# Designing a minibinder against a pyridoxamine 5'-phosphate oxidase family protein

The target is a pyridoxamine 5'-phosphate oxidase family protein from Actinomycetes.

Target sequence: MKAPQRSAQRFDHAGLEILDAADCLKLMQTVPIGRIVFTEGGLPTVRPVNFTIDGETVVFCTADGDKYRAAERGDIVAFETDSIDAVSQTGWTVTVVGHLSRLTDAETTDVSLDLPARSWVPGRWPHFIRLTVESLRGRRVMIWPPPGDDALLGDRNGQRDES

Starting binder sequence: SKKDEYFSVASNIVYVLLQKAGGDRSKRREAIETAHELRDLIENYIDEISLEDMKKFLKFLEEN

Here is the predicted structure of the unmutated complex.
């Protein structure tokens, strides 16, 4: 017998709502820029990249040949993207961990035909790299306290009922 | 590096070709296939390609 599964709304230690995988993927599709996080010369490095979601993978463009070489090796990296609205003081962040790989010329052609022209940037040669998502974590965030207001942070205990 | 400047010019050539193609999928495919060819030429035959000739071609595309 098959029964539908329901996820309970959950909050982390800091009181931030934990987003399920479907919400994370949907939110990531609303922004064009993320950050690849990797190790370079023994040091943690963060590079901004244009990206899009292709199925359940992240595809990104970069001019950085080091990221292209990392894809040839199949490196494990992190990727983060977010949207924070300063007016509403709310937003979300999604972090992904997974393996890099190169797109073939055929895959690159297909991705480029269906993506906005901004994937090609004047003066910069794009490398198209796929990140296979192995771990996906999202949080809804709130900038608290609002500018000019007293802090009310202690009232946001994350314990909640869910039926 | 020497390849970086070649790729910079090549990226502009591809960008202009994509602008000229607009929404025409056949012309967009041609532009992207040209990108693959330029990459291969730069990666494998850079000493046989004049950077100045590439720049002249880019200027020609931009003007026409």
């Amino acid at each position: 017998m098959k029964a539908p599964q329901r996820s309970a709304q959950r909050f982390d230690h800091a009181g931030l709502e934990i987003l399920d995988a479907a919400d994370c993927l949907k939110l990531m599709q609303t922004v064009p820029i993320g950050r690849i996080v990797f190790t370079e010369g023994g040091l943690p490095t963060v590079r901004p990249v244009n990206f899009t979601i292709d199925g359940e993978t992240v595809v990104f463009c970069t001019a950085d040949g080091d990221k292209y070489r990392a894809a040839e090796r199949g490196d494990i990296v992190a990727f983060e993207t977010d949207s924070i609205d300063a007016v509403s003081q709310t937003g979300w962040t999604v972090t992904v961990v997974g393996h890099l790989s190169r797109l073939t010329d055929a895959e690159t052609t297909d991705v480029s035909l269906d993506l906005p022209a901004r994937s090609w940037v004047p003066g910069r040669w794009p490398h198209f790299i796929r990140l296979t998502v192995e771990s996906l974590r999202g949080r809804r965030v709130m900038i608290w306290p609002p500018p000019g207001d007293d802090a009310l942070l202690g009232d946001r205990n994350g314990q909640r009922d869910e039926s | 590096s020497k390849k970086d400047e070649y790729f910079s010019v090549a990226s502009n050539i591809v960008y202009v070709l994509l602008q000229k193609a607009g929404g025409d999928r056949s012309k967009r495919r041609e532009a992207i296939e040209t990108a693959h060819e330029l990459r291969d030429l730069i990666e494998n035959y850079i000493d046989e390609i004049s950077l100045e000739d590439m720049k002249k071609f880019l200027k020609f595309l931009e003007e026409n």

Every structure here is computed, and every verdict on binding comes from a prediction of the interface, not from a measurement.

## Along the two binder helices

What happens when A35->M lengthens a side chain on the binder's second helix? The substitution is predicted to be tolerated, with no clear change, so the starting design remains the baseline. Methionine keeps alanine's contacts with target W120 and W125 and reaches P126 and F128, but lost packing at binder N12 and V14 may offset this.

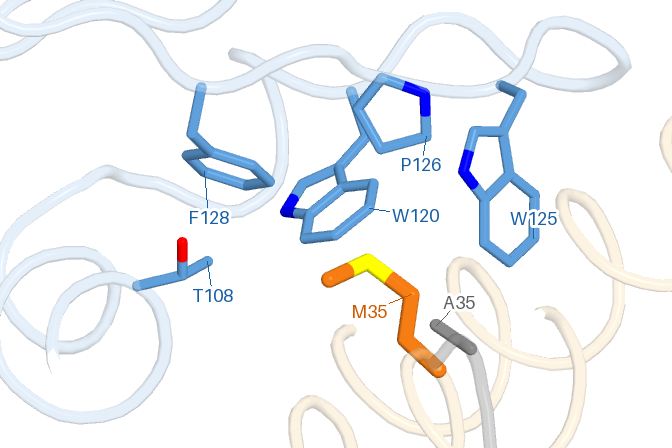
A35->M, with the old side chain gray, the new one orange, and target residues including W120, W125 and F128 blue. The close-ups each come from a single predicted structure, whose polar contacts are dashed; a bond that most other predictions lack is treated as absent in the text.

How does the same helix take R25->I + H36->K + R39->L? Predicted affinity decreases sharply, and the binder cannot be placed reliably. Binder R25 and R39 originally form salt bridges with target D114 and D105, while H36 hydrogen-bonds to target D105 and T109. Losing this polar network is a plausible cause, though no single substitution can be blamed.

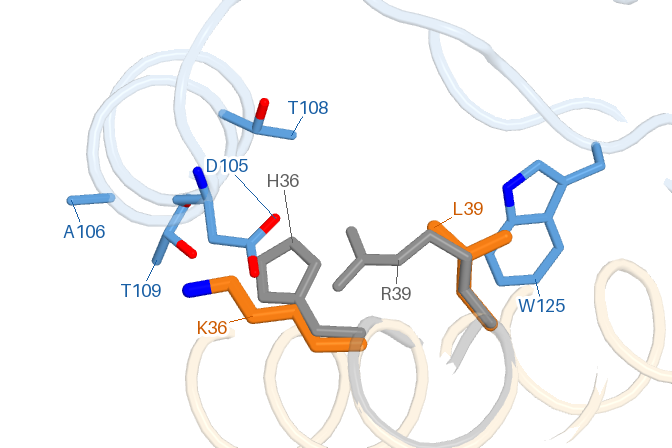
H36->K + R39->L, laid onto the earlier pose near target D105, T109 and W125.

What about Y15->K, on the first helix? It is computed to be unfavorable, leaving the binding geometry uncertain. The tyrosine ring rests against target P122, and a flexible, charged lysine probably covers proline less well.

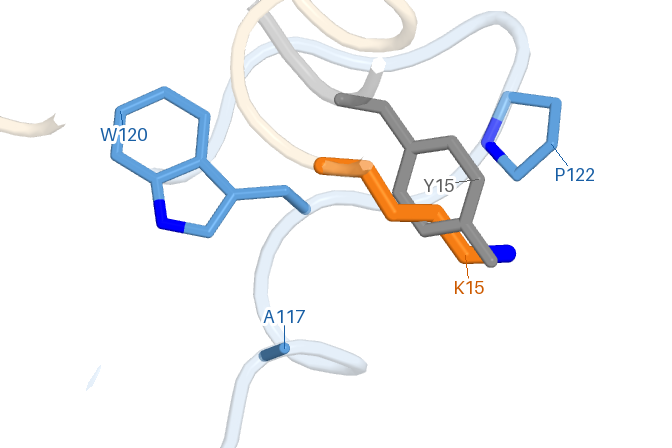
Y15->K beside target W120 and P122.

What do two large rings, Y15->W + R28->W, bring? They come out behind in the prediction, with no dependable pose. Tryptophan may be too bulky beside target P122, or where binder R28 hydrogen-bonds to the backbone of target S112; this trial cannot say which.

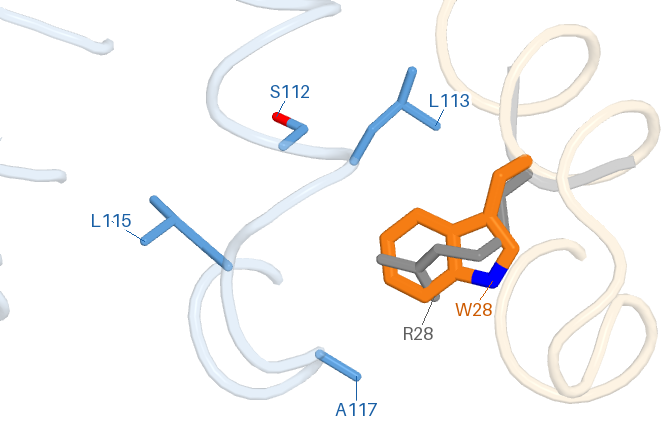
R28->W, laid onto the earlier pose near target S112 and L113.

And R28->N by itself? This is predicted to weaken binding. Asparagine is shorter than arginine and may miss the backbone of target S112, but without a trustworthy pose, the contacts leave the cause open.

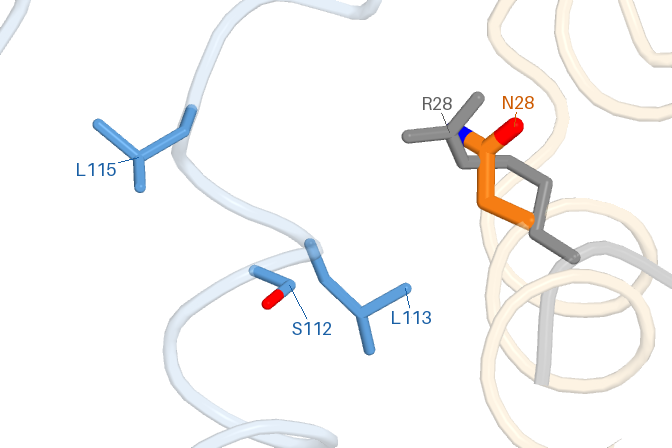
R28->N near target S112, L113 and L115.

Where does R25->K + A35->I lead? Predicted affinity decreases, and the binder's placement becomes unclear. Lysine keeps the charge but may pair less well with target D114, while branched isoleucine may sit awkwardly against target W120 and W125.

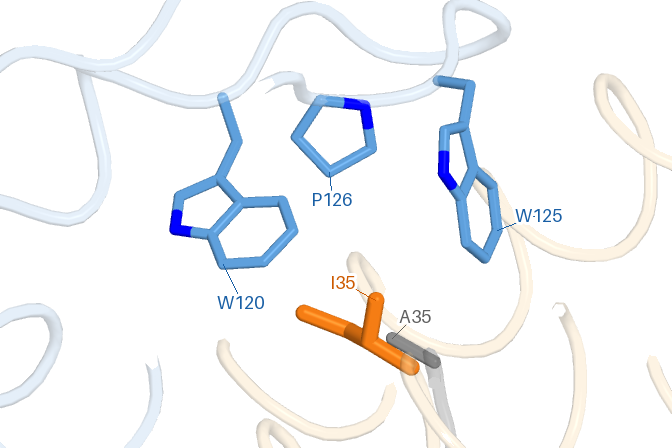
A35->I beside target W120, W125 and P126.

How does F7->Y + R28->G + A35->M fare? It is computed to be favorable, and all three substitutions enter the baseline. Binder Y7 still lies against target W125, M35 adds target F128, and Y15 now meets target W120. Glycine gives up the hydrogen bond to target S112, so that bond appears dispensable here. Since M35 alone makes no clear difference, the gain presumably needs at least one of its companions.

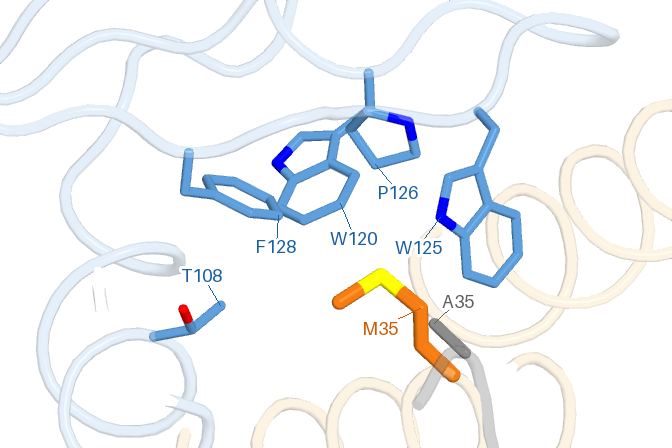
A35->M among target W120, W125 and F128.

## Around the edges of the tryptophan patch

What follows from Y15->N + R29->Y? The pair is predicted to be severely damaging, and no convincing complex emerges. Asparagine removes the ring covering target W120 and P122, while tyrosine cannot replace binder R29's salt bridge to target D110. Either loss could matter.

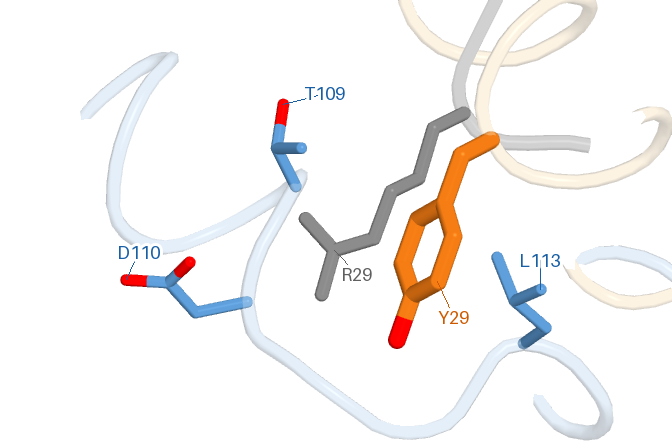
R29->Y near target T109, D110 and L113.

What if two polar positions turn hydrophobic, with N12->F + E33->I? The variant falls far behind in the prediction and has no settled pose. In the baseline, N12 hydrogen-bonds to the backbone of target G123, and E33 to target T109. Neither new side chain can do so, which may explain the drop.

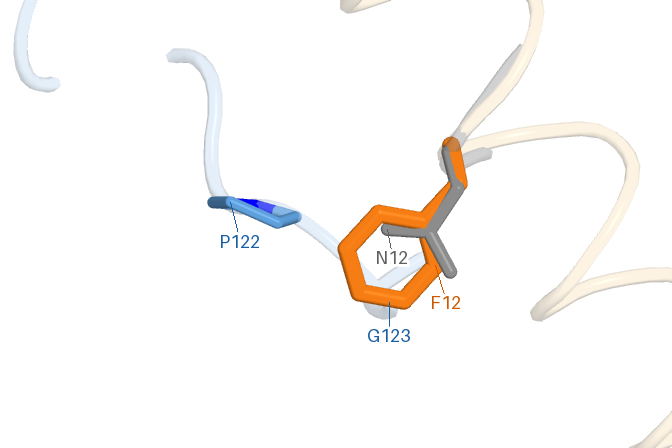
N12->F, laid onto the earlier pose beside target P122 and G123.

Does L38->P matter? It is predicted to weaken binding greatly, with the binder's position left in doubt. Leucine only grazes target W125, so lost contact explains little. More likely, proline, which lacks a backbone amide hydrogen, disrupts the second helix.

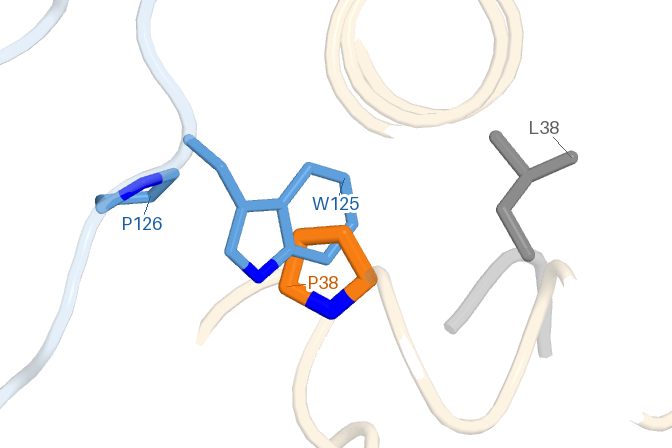
L38->P, laid onto the earlier pose near target W125 and P126.

What is the effect of R25->K + M35->R? It is computed to be unfavorable. Lysine loses arginine's salt bridge to target D114 and its hydrogen bond to the D110 backbone. Binder R35 gains a hydrogen bond to the backbone of target P126, but leaves W120 and brings charge among aromatic rings. Both substitutions may carry a cost.

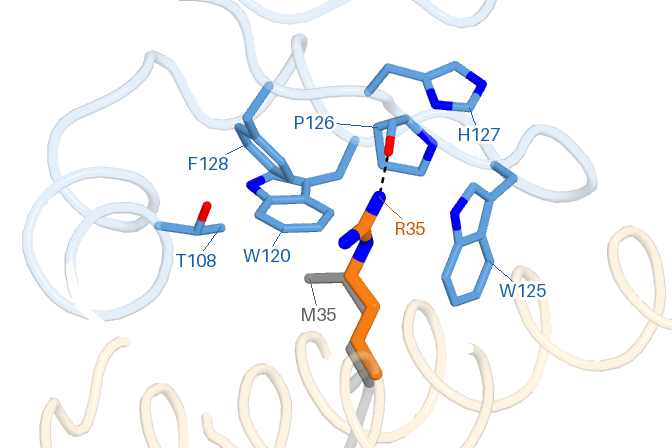
M35->R among target W120, W125, P126 and F128.

How does the first helix respond to S11->A + L18->I? Predicted affinity increases, and the pair joins the baseline. Alanine gives up serine's hydrogen bonds to the backbone of target G123 and R124, yet still nestles against both and W125. Isoleucine, like leucine, touches target W120. Alanine's preference for helices or isoleucine's shape could be responsible.

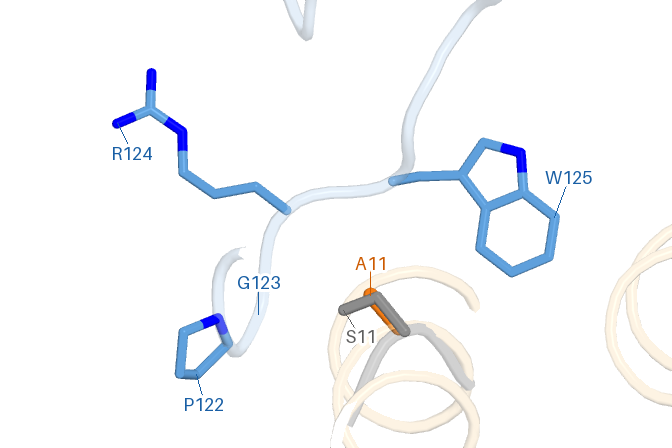
S11->A beside target G123, R124 and W125.

## Facing the target's helix

What does a shorter side chain do in R25->T? It is predicted to be highly damaging, and the model finds no reliable arrangement. Threonine has neither the charge nor the reach for arginine's salt bridge with target D114, suggesting that this pairing anchors the binder.

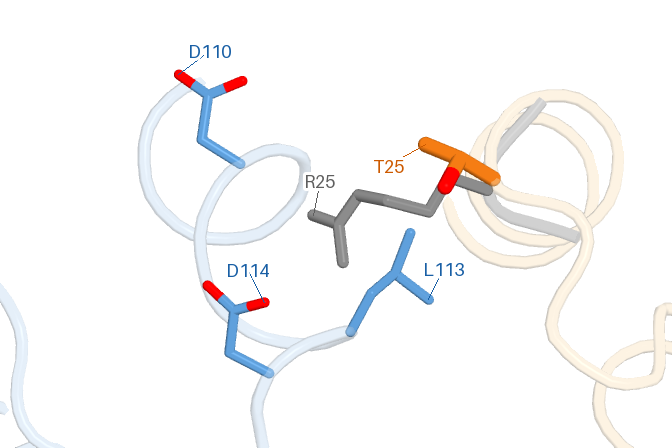
R25->T, laid onto the earlier pose near target D110, L113 and D114.

Does removing one carbon, with I32->V, register? It comes out ahead in the prediction and becomes the baseline. Valine touches the same target residues, T108, T109, L113 and W120, while binder M35 regains a contact with target W120 that the previous baseline lacks. The smaller side chain may let its neighbors settle closer.

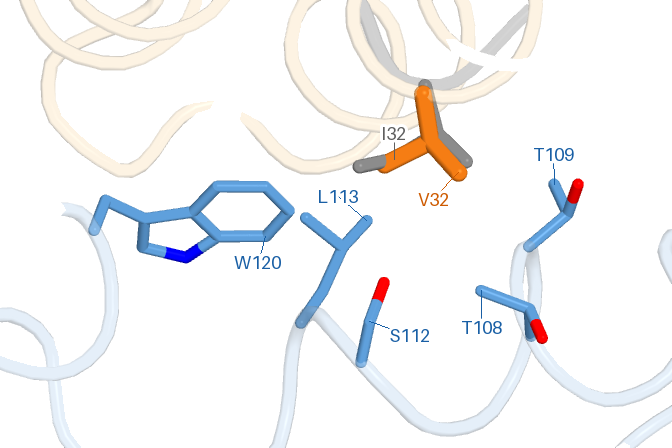
I32->V among target T108, T109, L113 and W120.

What comes of R29->L? Predicted affinity decreases steeply. Leucine still meets target L113 but loses T109 and the salt bridge to D110, and binder V32 slips away from target T108 and L113. Arginine seems to supply both charge pairing and support for nearby packing.

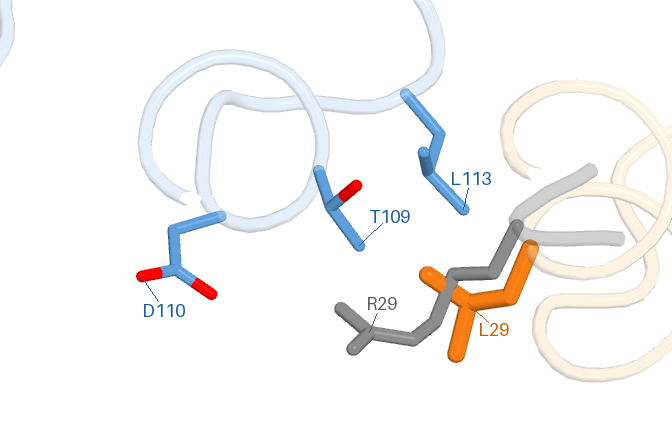
R29->L beside target T109, D110 and L113.

## Against the target's aromatic residues

How is M35->E + R39->M received? It is computed to be strongly unfavorable, with no credible pose. Glutamate would put a charge where methionine lies among target W120, W125, P126 and F128, and binder M39 cannot keep the salt bridge to target D105. Either could account for the result.

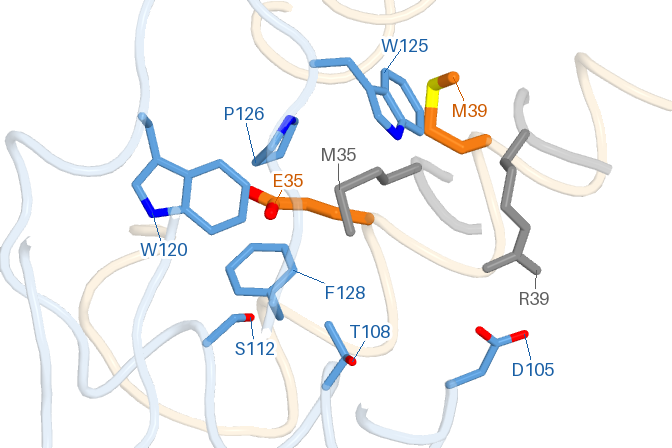
M35->E + R39->M, laid onto the earlier pose near target D105, W120, W125 and F128.

What about the hydrophobic pair M35->F + L38->I? It is predicted to weaken binding markedly. Phenylalanine keeps methionine's partners, and binder I38 and V14 gain packing against target W125, while V32 loses target L113. The contacts hardly explain so large a drop, though a rigid ring or a branched neighbor might shift the helix.

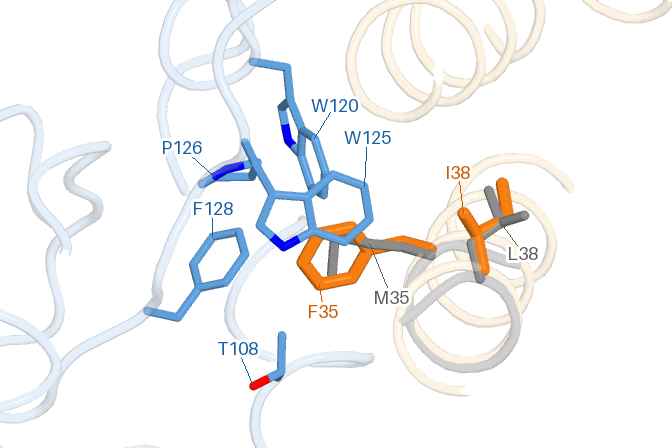
M35->F + L38->I near target W120, W125, P126 and F128.

What happens when I18->L restores the starting residue? It comes out behind in the prediction, so I18 stays. Both side chains contact target W120, which suggests a difference of shape. This trial isolates a preference for isoleucine, while the separate effect of binder A11 remains unknown.

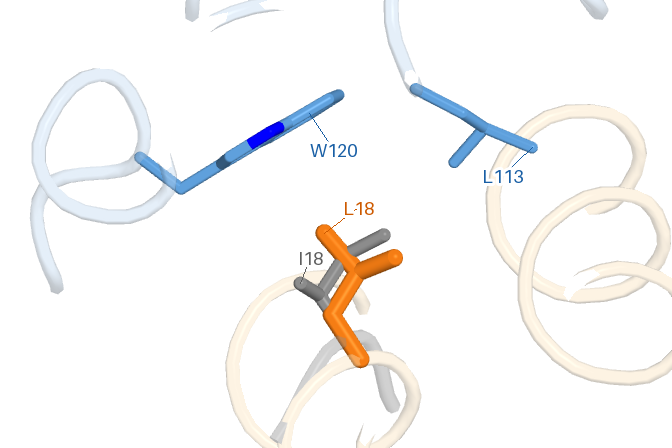
I18->L beside target L113 and W120.

## The whole interface

The best design carries F7->Y + S11->A + L18->I + R28->G + I32->V + A35->M. It comes out far ahead of the start in the prediction, with a confidently modelled interface.

Final binder sequence: SKKDEYYSVAANIVYVLIQKAGGDRSKGREAVETMHELRDLIENYIDEISLEDMKKFLKFLEEN

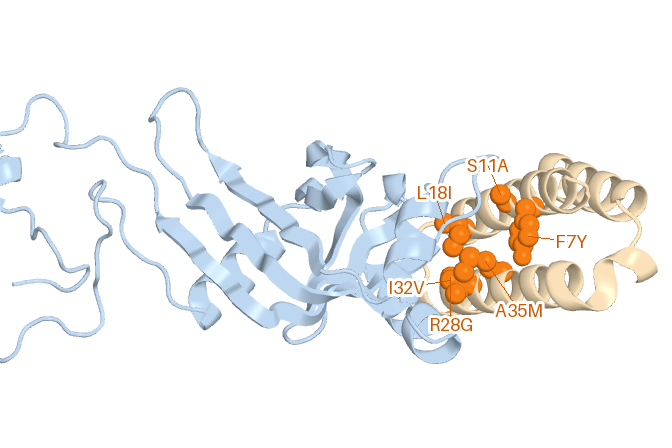
The final complex, with the target pale blue, the binder pale orange, and side chains that differ from the start as orange spheres.

What does this target want from a binder? The predictions favor a closely fitted hydrophobic surface over target W120 and W125. Binder I18 and V32 each have support from a single substitution. Flexible M35, small A11 and G28, and aromatic Y7 belong to favorable combinations, and Y15 covers target P122.

Around that surface, the predictions favor arginines at binder positions 25 and 29, facing target D114 and D110. They also support keeping the polar contacts of binder N12, E33, H36 and R39, although these are tested only in combinations. They argue against replacing those arginines or Y15, placing charge at position 35, putting proline in the second helix, and assuming that a larger hydrophobic side chain will fit better.